Q: The target is histidine--tRNA ligase from an unclassified Bacteroidota, possibly a single domain of it.

Target sequence: MGISFGVDRIYDVLEELQLFPENINVSTQVLFFNLGEMESKTAFELMQQLRNKGVRCELYHENSKFDKQFKYAEKKNIPYVVIIGEKEVKEQICNIKNLKTGKQETIHQTKLEGYFI

Starting nanobody, numbered sequentially: QVQLVESGGGSVQAGGSLRLSCAASGTISSLKTMGWFRQAPGKEREGVAALNTDSGNTYYADSVKGRFTVSLDNAKNTVYLQMNSLKPEDTALYYCAAGTYDFAGYYFEGAYDYWGQGTQVTVSA

Predicted structure:
């Protein structure tokens, strides 16, 4: 009698408050590529600005070819990559690629926060 | 695996033209970007032009825009670089490169997984 009643309510609460185990995993939204010492310093600074606004970001751990960094993003289901090379540092721009749609945009670094918030 | 073989290099006087070819073989269905780089003596290798194989979009360095044209012949799996109005500053070893990810950036060496051996272009004054 009472046990049946309590179990039903517990299931209802769990379903309404449900964060699927997959959904409660904090997954990275943006991967910044690492393309060298100067480039990754800029990427790190921009990543920290996004993190301060609640955007889940990573910077790839080493300077490597795009293939490795794209594969990392794909394996982790990261929806966006931000690519900052030597030209981008000098011109204060960045390249953003949406990995789900394939769309790529070049924007000024000062616009980066607004792109993801 | 992909192999890239460049041809068409040579010597020409300033103002002349050359057409470089890059034949691709192997698992070429995986290629999404093809491009051209060059390296002059004592200088770092630099991006010249690139083409996205799906969209056909092309990209050029400012130094070659209007003079060079990149194109793709899908039937022959060959990318071309038509070089017109050549200058002595264009003298370099020219490399064909190909990548497996779609990215609009002709100058990123890290975007290219496969490289040819290069073909020499020499432009005399």
């Amino acid at each position: 009698m009472g046990i049946s009643f309590g179990v039903d309510r517990i299931y209802d609460v769990l379903e309404e408050l449900q964060l699927f185990p997959e959904n409660i995993n904090v997954s990275t939204q943006v991967l910044f590529f690492n393309l060298g010492e100067m480039e990754s310093k800029t990427a790190f600074e921009l990543m920290q600005q996004l993190r301060n606004k609640g955007v889940r970001c990573e910077l790839y751990h080493e300077n490597s070819k795009f293939d490795k960094q794209f594969k990392y993003a794909e394996k982790k289901n990261i929806p966006y990559v931000v690519i900052i090379g030597e030209k981008e540092v000098k011109e204060q721009i960045c390249n953003i690629k949406n990995l789900k749609t394939g769309k790529q945009e070049t924007i000024h670094q000062t616009k980066l926060e607004g792109y993801f918030i | 695996q992909v192999q890239l073989v460049e041809s068409g290099g040579g010597s020409v006087q300033a103002g002349g033209s050359l057409r470089l070819s890059c034949a691709a073989s192997g698992t070429i269905s995986s290629l999404k970007t093809m491009g051209w780089f060059r390296q002059a003596p004592g200088k770092e290798r630099e991006g010249v032009a690139a083409l996205n194989t799906d969209s056909g979009n092309t990209y050029y360095a400012d130094s070659v825009k209007g003079r060079f044209t990149v194109s793709l012949d899908n039937a022959k799996n060959t990318v071309y670089l038509q070089m017109n109005s050549l200058k002595p500053e264009d003298t370099a070893l020219y490399y064909c490169a190909a990548g497996t990810y779609d990215f609009a950036g002709y100058y990123f060496e890290g975007a290219y997984d496969y490289w040819g051996q290069g073909t020499q272009v020499t432009v005399s004054a």

A: All structures and binding effects described here are computed, not measured.

Q: What do Tyr101Trp and Phe108Leu do in the binder's CDR3 loop?

A: Together they are expected to hurt binding. Tyr101 packs against the target's helical Asp67, Phe70 and Glu74, hydrogen-bonding to Glu74; tryptophan loses that bond and rests on Phe70 and Lys97. Phe108 covers the target's Leu35, Phe66, Ile83, Gly85 and Glu88, whereas leucine only grazes the last three, perhaps too small for this largely hydrophobic patch.

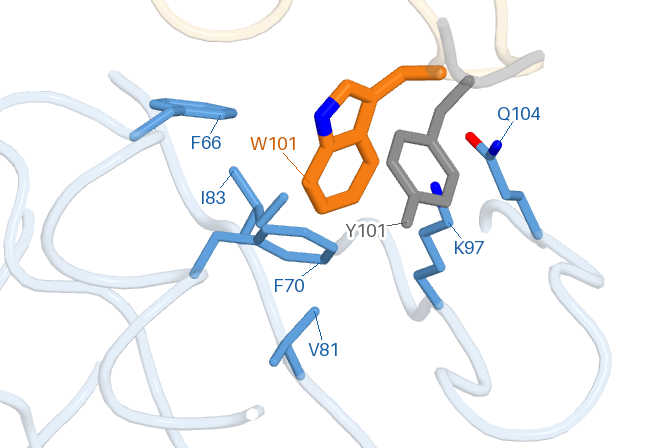
Tyr101Trp near target Phe70 and Lys97, with the old binder overlaid on the new pose (old side chain gray, new orange, target residues blue). Dashes in these pictures mark polar contacts in a single prediction; the discussion ignores those that don't recur across predictions.

Q: What about Tyr107Phe with Gly110Asn, also in CDR3?

A: This pair is predicted to impair binding. Tyr107 lies against the target's Lys87 and Glu88 and hydrogen-bonds to Glu88, while Gly110 makes a backbone-to-backbone hydrogen bond with target Phe66. Phenylalanine lacks tyrosine's hydroxyl, which may matter, but the variant has no reliable pose to inspect.

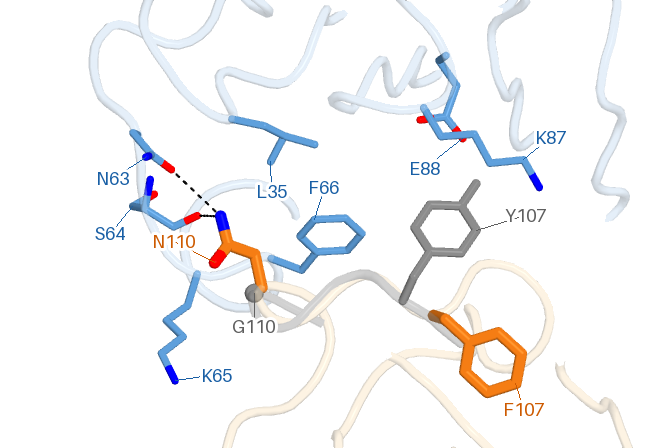
Gly110Asn and Tyr107Phe beside target Asn63, Phe66, Lys87 and Glu88.

Q: And Tyr101Trp with its loop neighbor Glu109Arg?

A: Binding is expected to be badly hurt. Tyr101's hydroxyl goes again, and the charge reverses at Glu109, which has no stable contact with the target. The variant's placement is uncertain, and the contacts don't explain so large a loss.

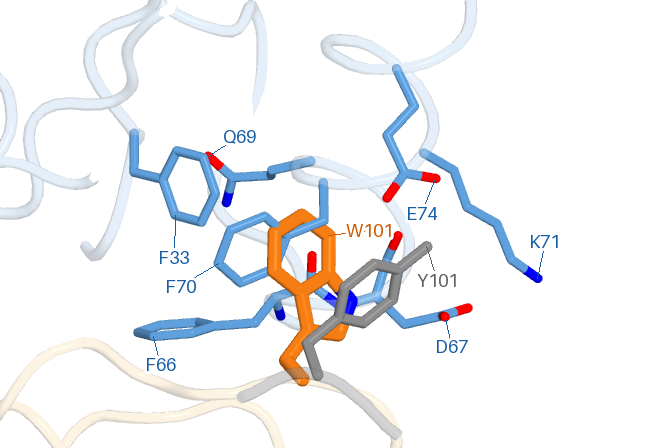
Tyr101Trp overlaid on the earlier pose, near target Asp67, Phe70 and Glu74.

Q: Suppose two CDR3 aspartates change, through Asp102Leu and Asp113Tyr?

A: The prediction is severely impaired binding. Asp102 forms a salt bridge and a backbone hydrogen bond with the target's Lys97, and leucine cannot supply the charge. Replacing Asp113 removes a like charge near target Asp67, but any relief is unseen, as no dependable pose emerges.

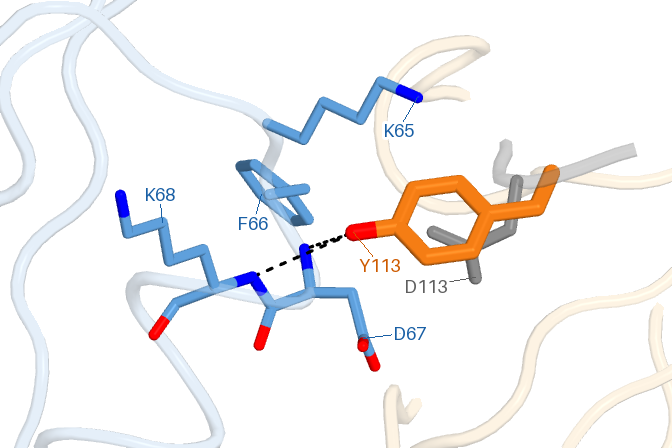
Asp113Tyr beside target Lys65, Phe66, Asp67 and Lys68.

Q: How does Tyr101Trp fare with Gly110Asn?

A: They are predicted to improve binding greatly, and this becomes the working design. Trp101 trades tyrosine's bond to target Glu74 for packing on Phe33, Phe66, Phe70, Ile83 and Lys97, a mostly hydrophobic surface suited to its broad ring. Asn110 keeps the backbone bond to target Phe66, packs on Leu35 and Phe66, and hydrogen-bonds to Asn63 and the Ser64 backbone. The binder's Tyr112 also gains a backbone bond to target Lys65. Both changes appeared earlier in unfavorable pairs, so neither can take sole credit.

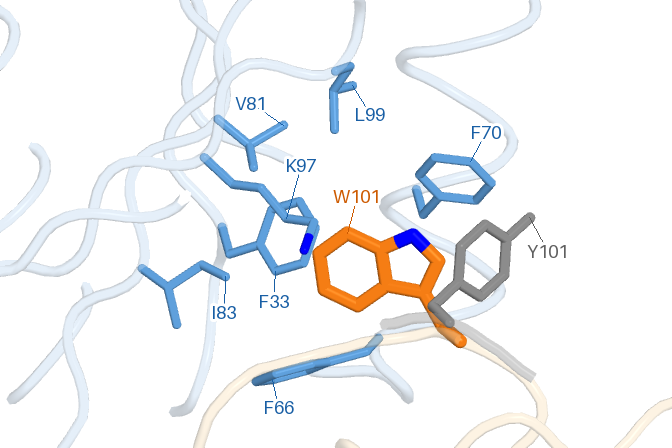
Tyr101Trp among target Phe33, Phe66, Phe70, Ile83 and Lys97.

Q: From that design, what follows from Phe103Val and Tyr112Gly in CDR3?

A: They are expected to hurt considerably, and the pose becomes uncertain. Phe103 packs on the target's Phe66, Ile83, Asn95 and Gln104, a span valine probably cannot cover. Tyr112 bonds through its backbone, which glycine retains but may make too flexible.

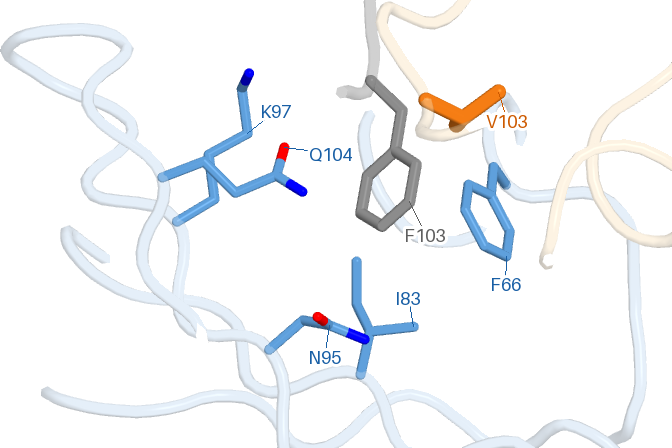
Phe103Val overlaid on the earlier pose, near target Phe66, Ile83, Asn95 and Gln104.

Q: What happens with Trp101Glu and Tyr112Trp?

A: Predicted binding is sharply impaired. Glutamate puts a charge where Trp101 meets the target's phenylalanines, plausibly a poor match. With no trustworthy pose, it is unclear whether Trp112 keeps the backbone bond to target Lys65.

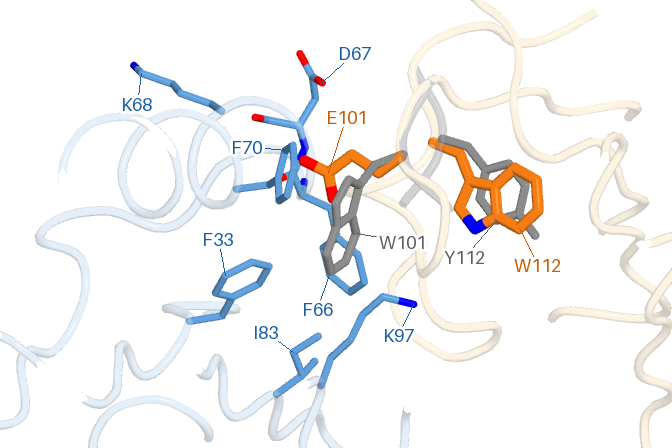
Trp101Glu and Tyr112Trp overlaid on the earlier pose, near target Phe33, Phe66 and Phe70.

Q: How about the amides in Tyr107Asn and Phe108Gln?

A: These are expected to hurt a great deal. Asn107 hydrogen-bonds to the target's Glu86 but gives up Lys87 and Glu88. Gln108 retains only target Gly85 from phenylalanine's broad footprint. The binder's Asn110 adds packing on target Ser64 and Lys65, apparently too little to replace the rings.

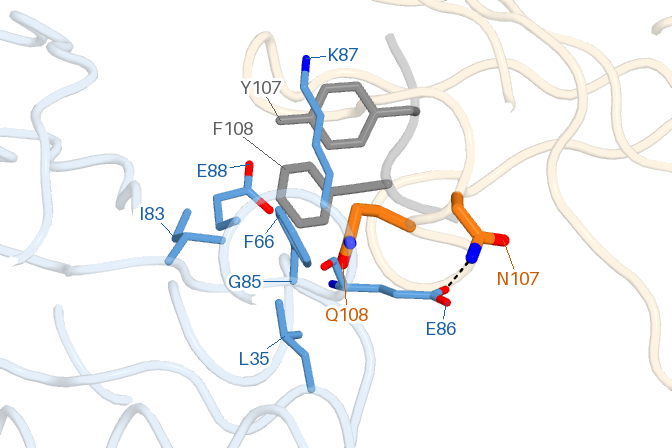
Tyr107Asn and Phe108Gln near target Ile83, Gly85, Glu86 and Glu88.

Q: And Phe103Gly with Tyr112His?

A: The pair is predicted to impair binding heavily. Gly103 makes a backbone bond to the target's Gln104 but loses all the ring's packing, the likelier cause, since His112 preserves the backbone bond to target Lys65. Binder Tyr107 also stops packing on target Glu88, though Asn110 gains packing on Ser64 and Lys65.

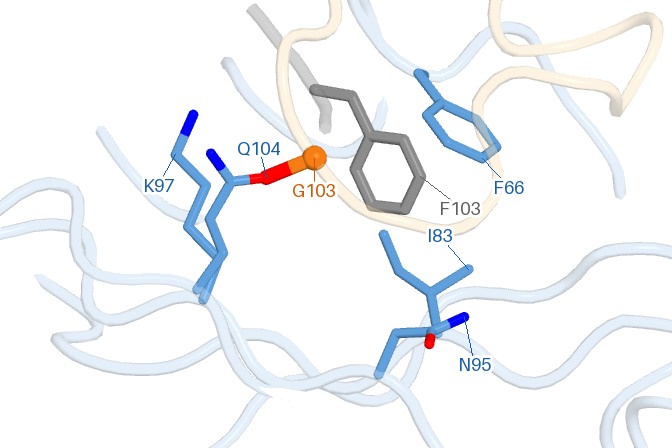
Phe103Gly facing target Phe66, Ile83, Asn95 and Gln104.

Q: What do Phe103Leu and Asn110Arg bring?

A: They are expected to hurt markedly, with no convincing pose. Leucine offers less surface than Phe103 to the target's Phe66 and Ile83. Arginine may be too long to reproduce Asn110's bonds to the target loop at Asn63 and Ser64.

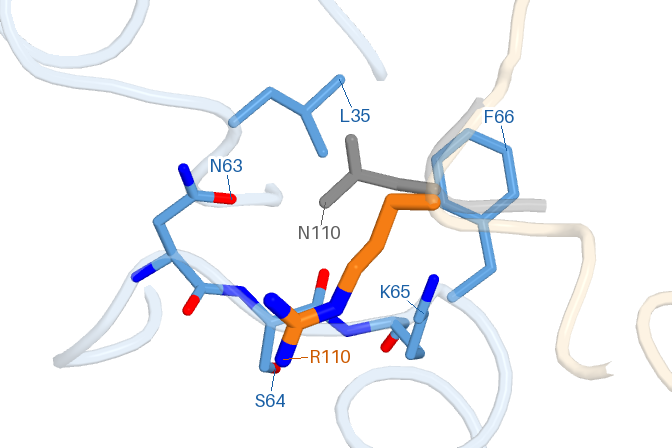
Asn110Arg overlaid on the earlier pose, beside target Asn63, Ser64, Lys65 and Phe66.

Q: What if Phe103Val accompanies Phe108Ser?

A: Binding is predicted to be greatly impaired. Val103 keeps only the target's Asn95, and Ser108 merely brushes Phe66. The binder shifts: its Tyr107 leaves target Lys87 and Glu88, Ala104 settles on Ile83 and Asn95, and Asn110 packs on Ser64. The two phenylalanines seem to hold the loop in position.

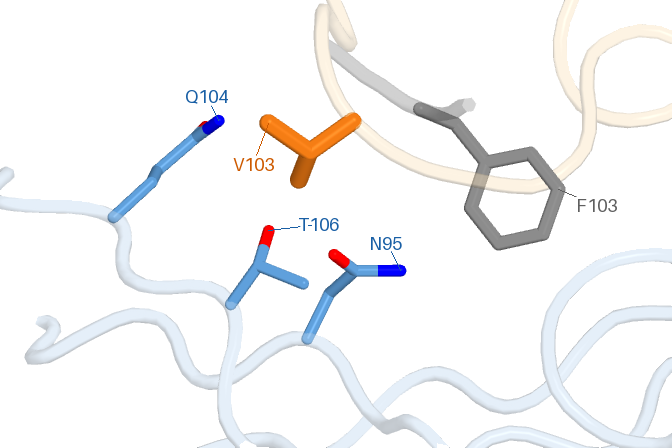
Phe103Val near target Asn95, Gln104 and Thr106, with the old binder overlaid on the new pose.

Q: What comes of Tyr107Phe with Ala111Asp, also in CDR3?

A: This step is expected to hurt substantially. Position 107 loses its hydrogen-bond donor for target Glu88, and a charge replaces the Ala111 methyl that rests on target Phe66. Either could be costly, but the pose is too uncertain to tell.

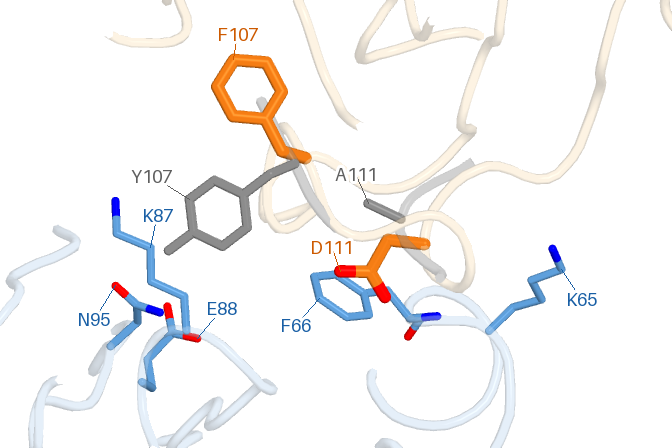
Tyr107Phe and Ala111Asp overlaid on the earlier pose, near target Phe66, Lys87 and Glu88.

Q: And Asp102Lys with Tyr112Asn?

A: Severely impaired binding is predicted, without a reliable pose. In the working design these residues make backbone bonds to the target's Lys97 and Lys65, respectively. Lysine at 102 may repel Lys97, while asparagine's part is unclear.

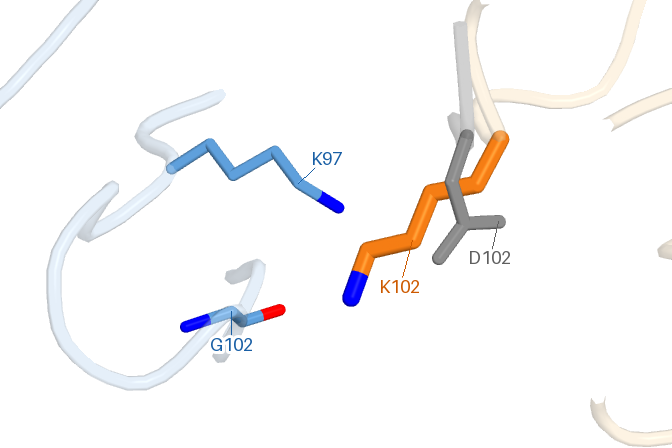
Asp102Lys overlaid on the earlier pose, near target Lys97 and Gly102.

Q: How do Tyr107Phe and Asn110Tyr fare?

A: They are expected to hurt badly. The hydrogen bond from Tyr107 to target Glu88 is sacrificed, and a bulky ring replaces the amide that bonds to target Asn63 and Ser64. Crowding is possible, though no firm pose shows it.

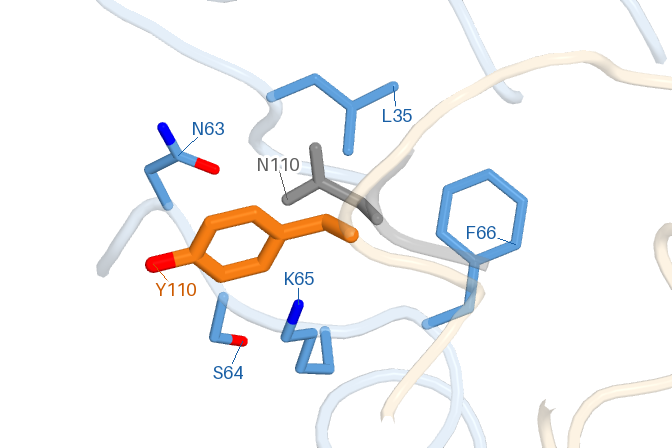
Asn110Tyr overlaid on the earlier pose, beside target Leu35, Asn63, Ser64 and Phe66.

Q: What about Asn110Ser and Ala111Glu?

A: These too are predicted to impair binding strongly, leaving the placement unresolved. Serine may be too short for asparagine's bonds to the target loop, and glutamate brings charge to alanine's nonpolar contact with target Phe66.

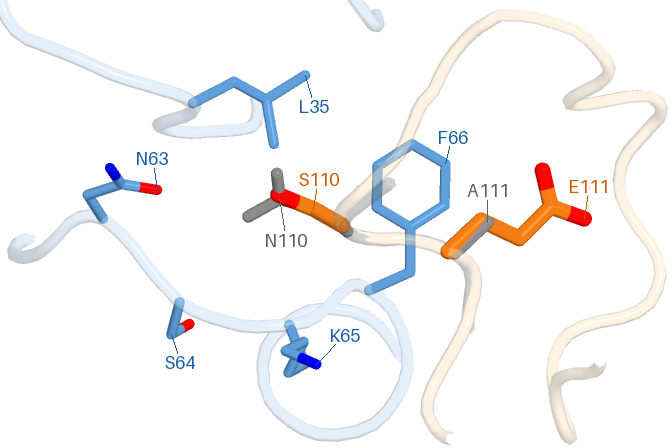
Asn110Ser and Ala111Glu near target Asn63, Ser64, Lys65 and Phe66.

Q: And Phe103Leu with Tyr107Asn?

A: The combination is expected to hurt greatly. Leu103 only skims the target's Phe66, losing Ile83, Asn95 and Gln104. Asn107 hardly reaches target Lys87 and loses Glu88. Both replacements appear too small to maintain the rings' contacts.

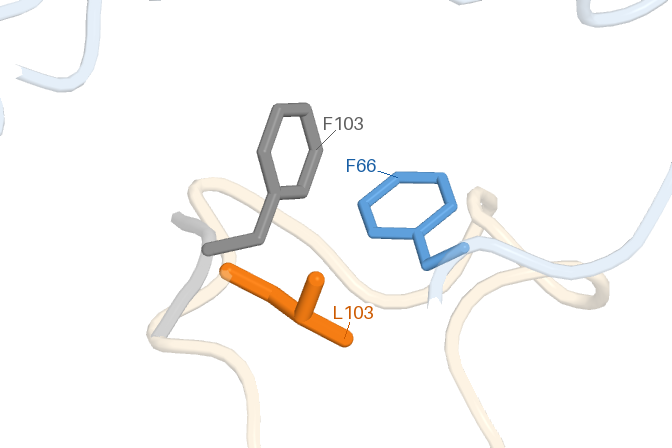
Phe103Leu near target Phe66, with the old binder overlaid on the new pose.

Q: What results from Ala104Ser, in CDR3, with Phe108Leu?

A: They are predicted to impair binding. Ser104 hydrogen-bonds to the target's Gln104, as alanine's backbone did, but Leu108 packs only on target Phe66, again suggesting that leucine underfills the patch. Binder Trp101 also leaves target Phe33, Phe66 and Ile83 to pack on and hydrogen-bond with Asp67.

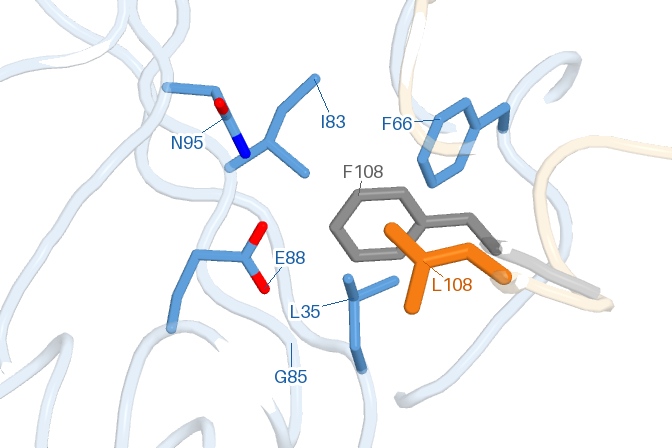
Phe108Leu facing target Leu35, Phe66, Ile83, Gly85 and Glu88.

Q: What about Ile28Thr, in CDR1, with Tyr107His?

A: These are expected to help greatly, and both join the working design. His107 packs on the target's Lys87 and keeps the hydrogen bond to Glu88, though not the packing there. Binder Trp101 leaves target Phe33, Phe66 and Ile83 for Asp67 and Lys71, hydrogen-bonding to Asp67. Residue 28 makes no lasting target contact before or after. Histidine may suit this charged spot as a ring that can donate a hydrogen bond, but neither change is isolated, and the contacts don't fully explain the gain.

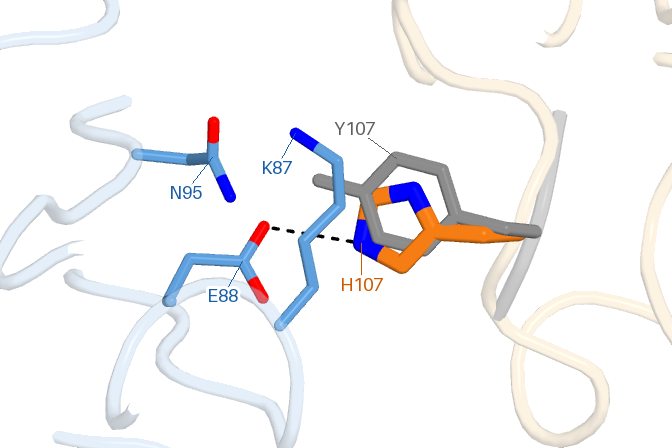
Tyr107His beside target Lys87, Glu88 and Asn95.

Q: Which design is best overall?

A: The one carrying Ile28Thr, Tyr101Trp, Tyr107His and Gly110Asn, which has a confidently modelled interface and is predicted to bind far better than the start.

Its sequence: QVQLVESGGGSVQAGGSLRLSCAASGTTSSLKTMGWFRQAPGKEREGVAALNTDSGNTYYADSVKGRFTVSLDNAKNTVYLQMNSLKPEDTALYYCAAGTWDFAGYHFENAYDYWGQGTQVTVSA

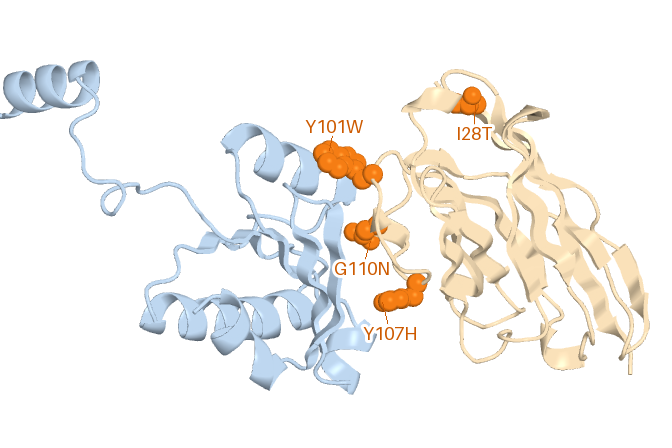
The final complex, with the target pale blue, the binder pale orange and side chains that differ from the start as orange spheres.

Q: What does this target want from a binder?

A: The predictions favor an interface carried by CDR3, with phenylalanines at binder positions 103 and 108 covering target Phe66 and Ile83, and a small nonpolar Ala111 against Phe66. They favor Trp101 along the target helix from Asp67 to Glu74, paired with Asn110 bonding to the Asn63–Ser64 loop. Around these, they favor Asp102 opposite target Lys97, a hydrogen-bonding ring such as histidine at 107 for Glu88, and backbone bonds from binder 104 and 112 to target Gln104 and Lys65.

They disfavor shrinking either phenylalanine, acids at 101 or 111, losing the acid at 102, phenylalanine or asparagine at 107, and replacing Asn110 or Tyr112. Since every change came in a pair, these preferences for individual positions remain inferences.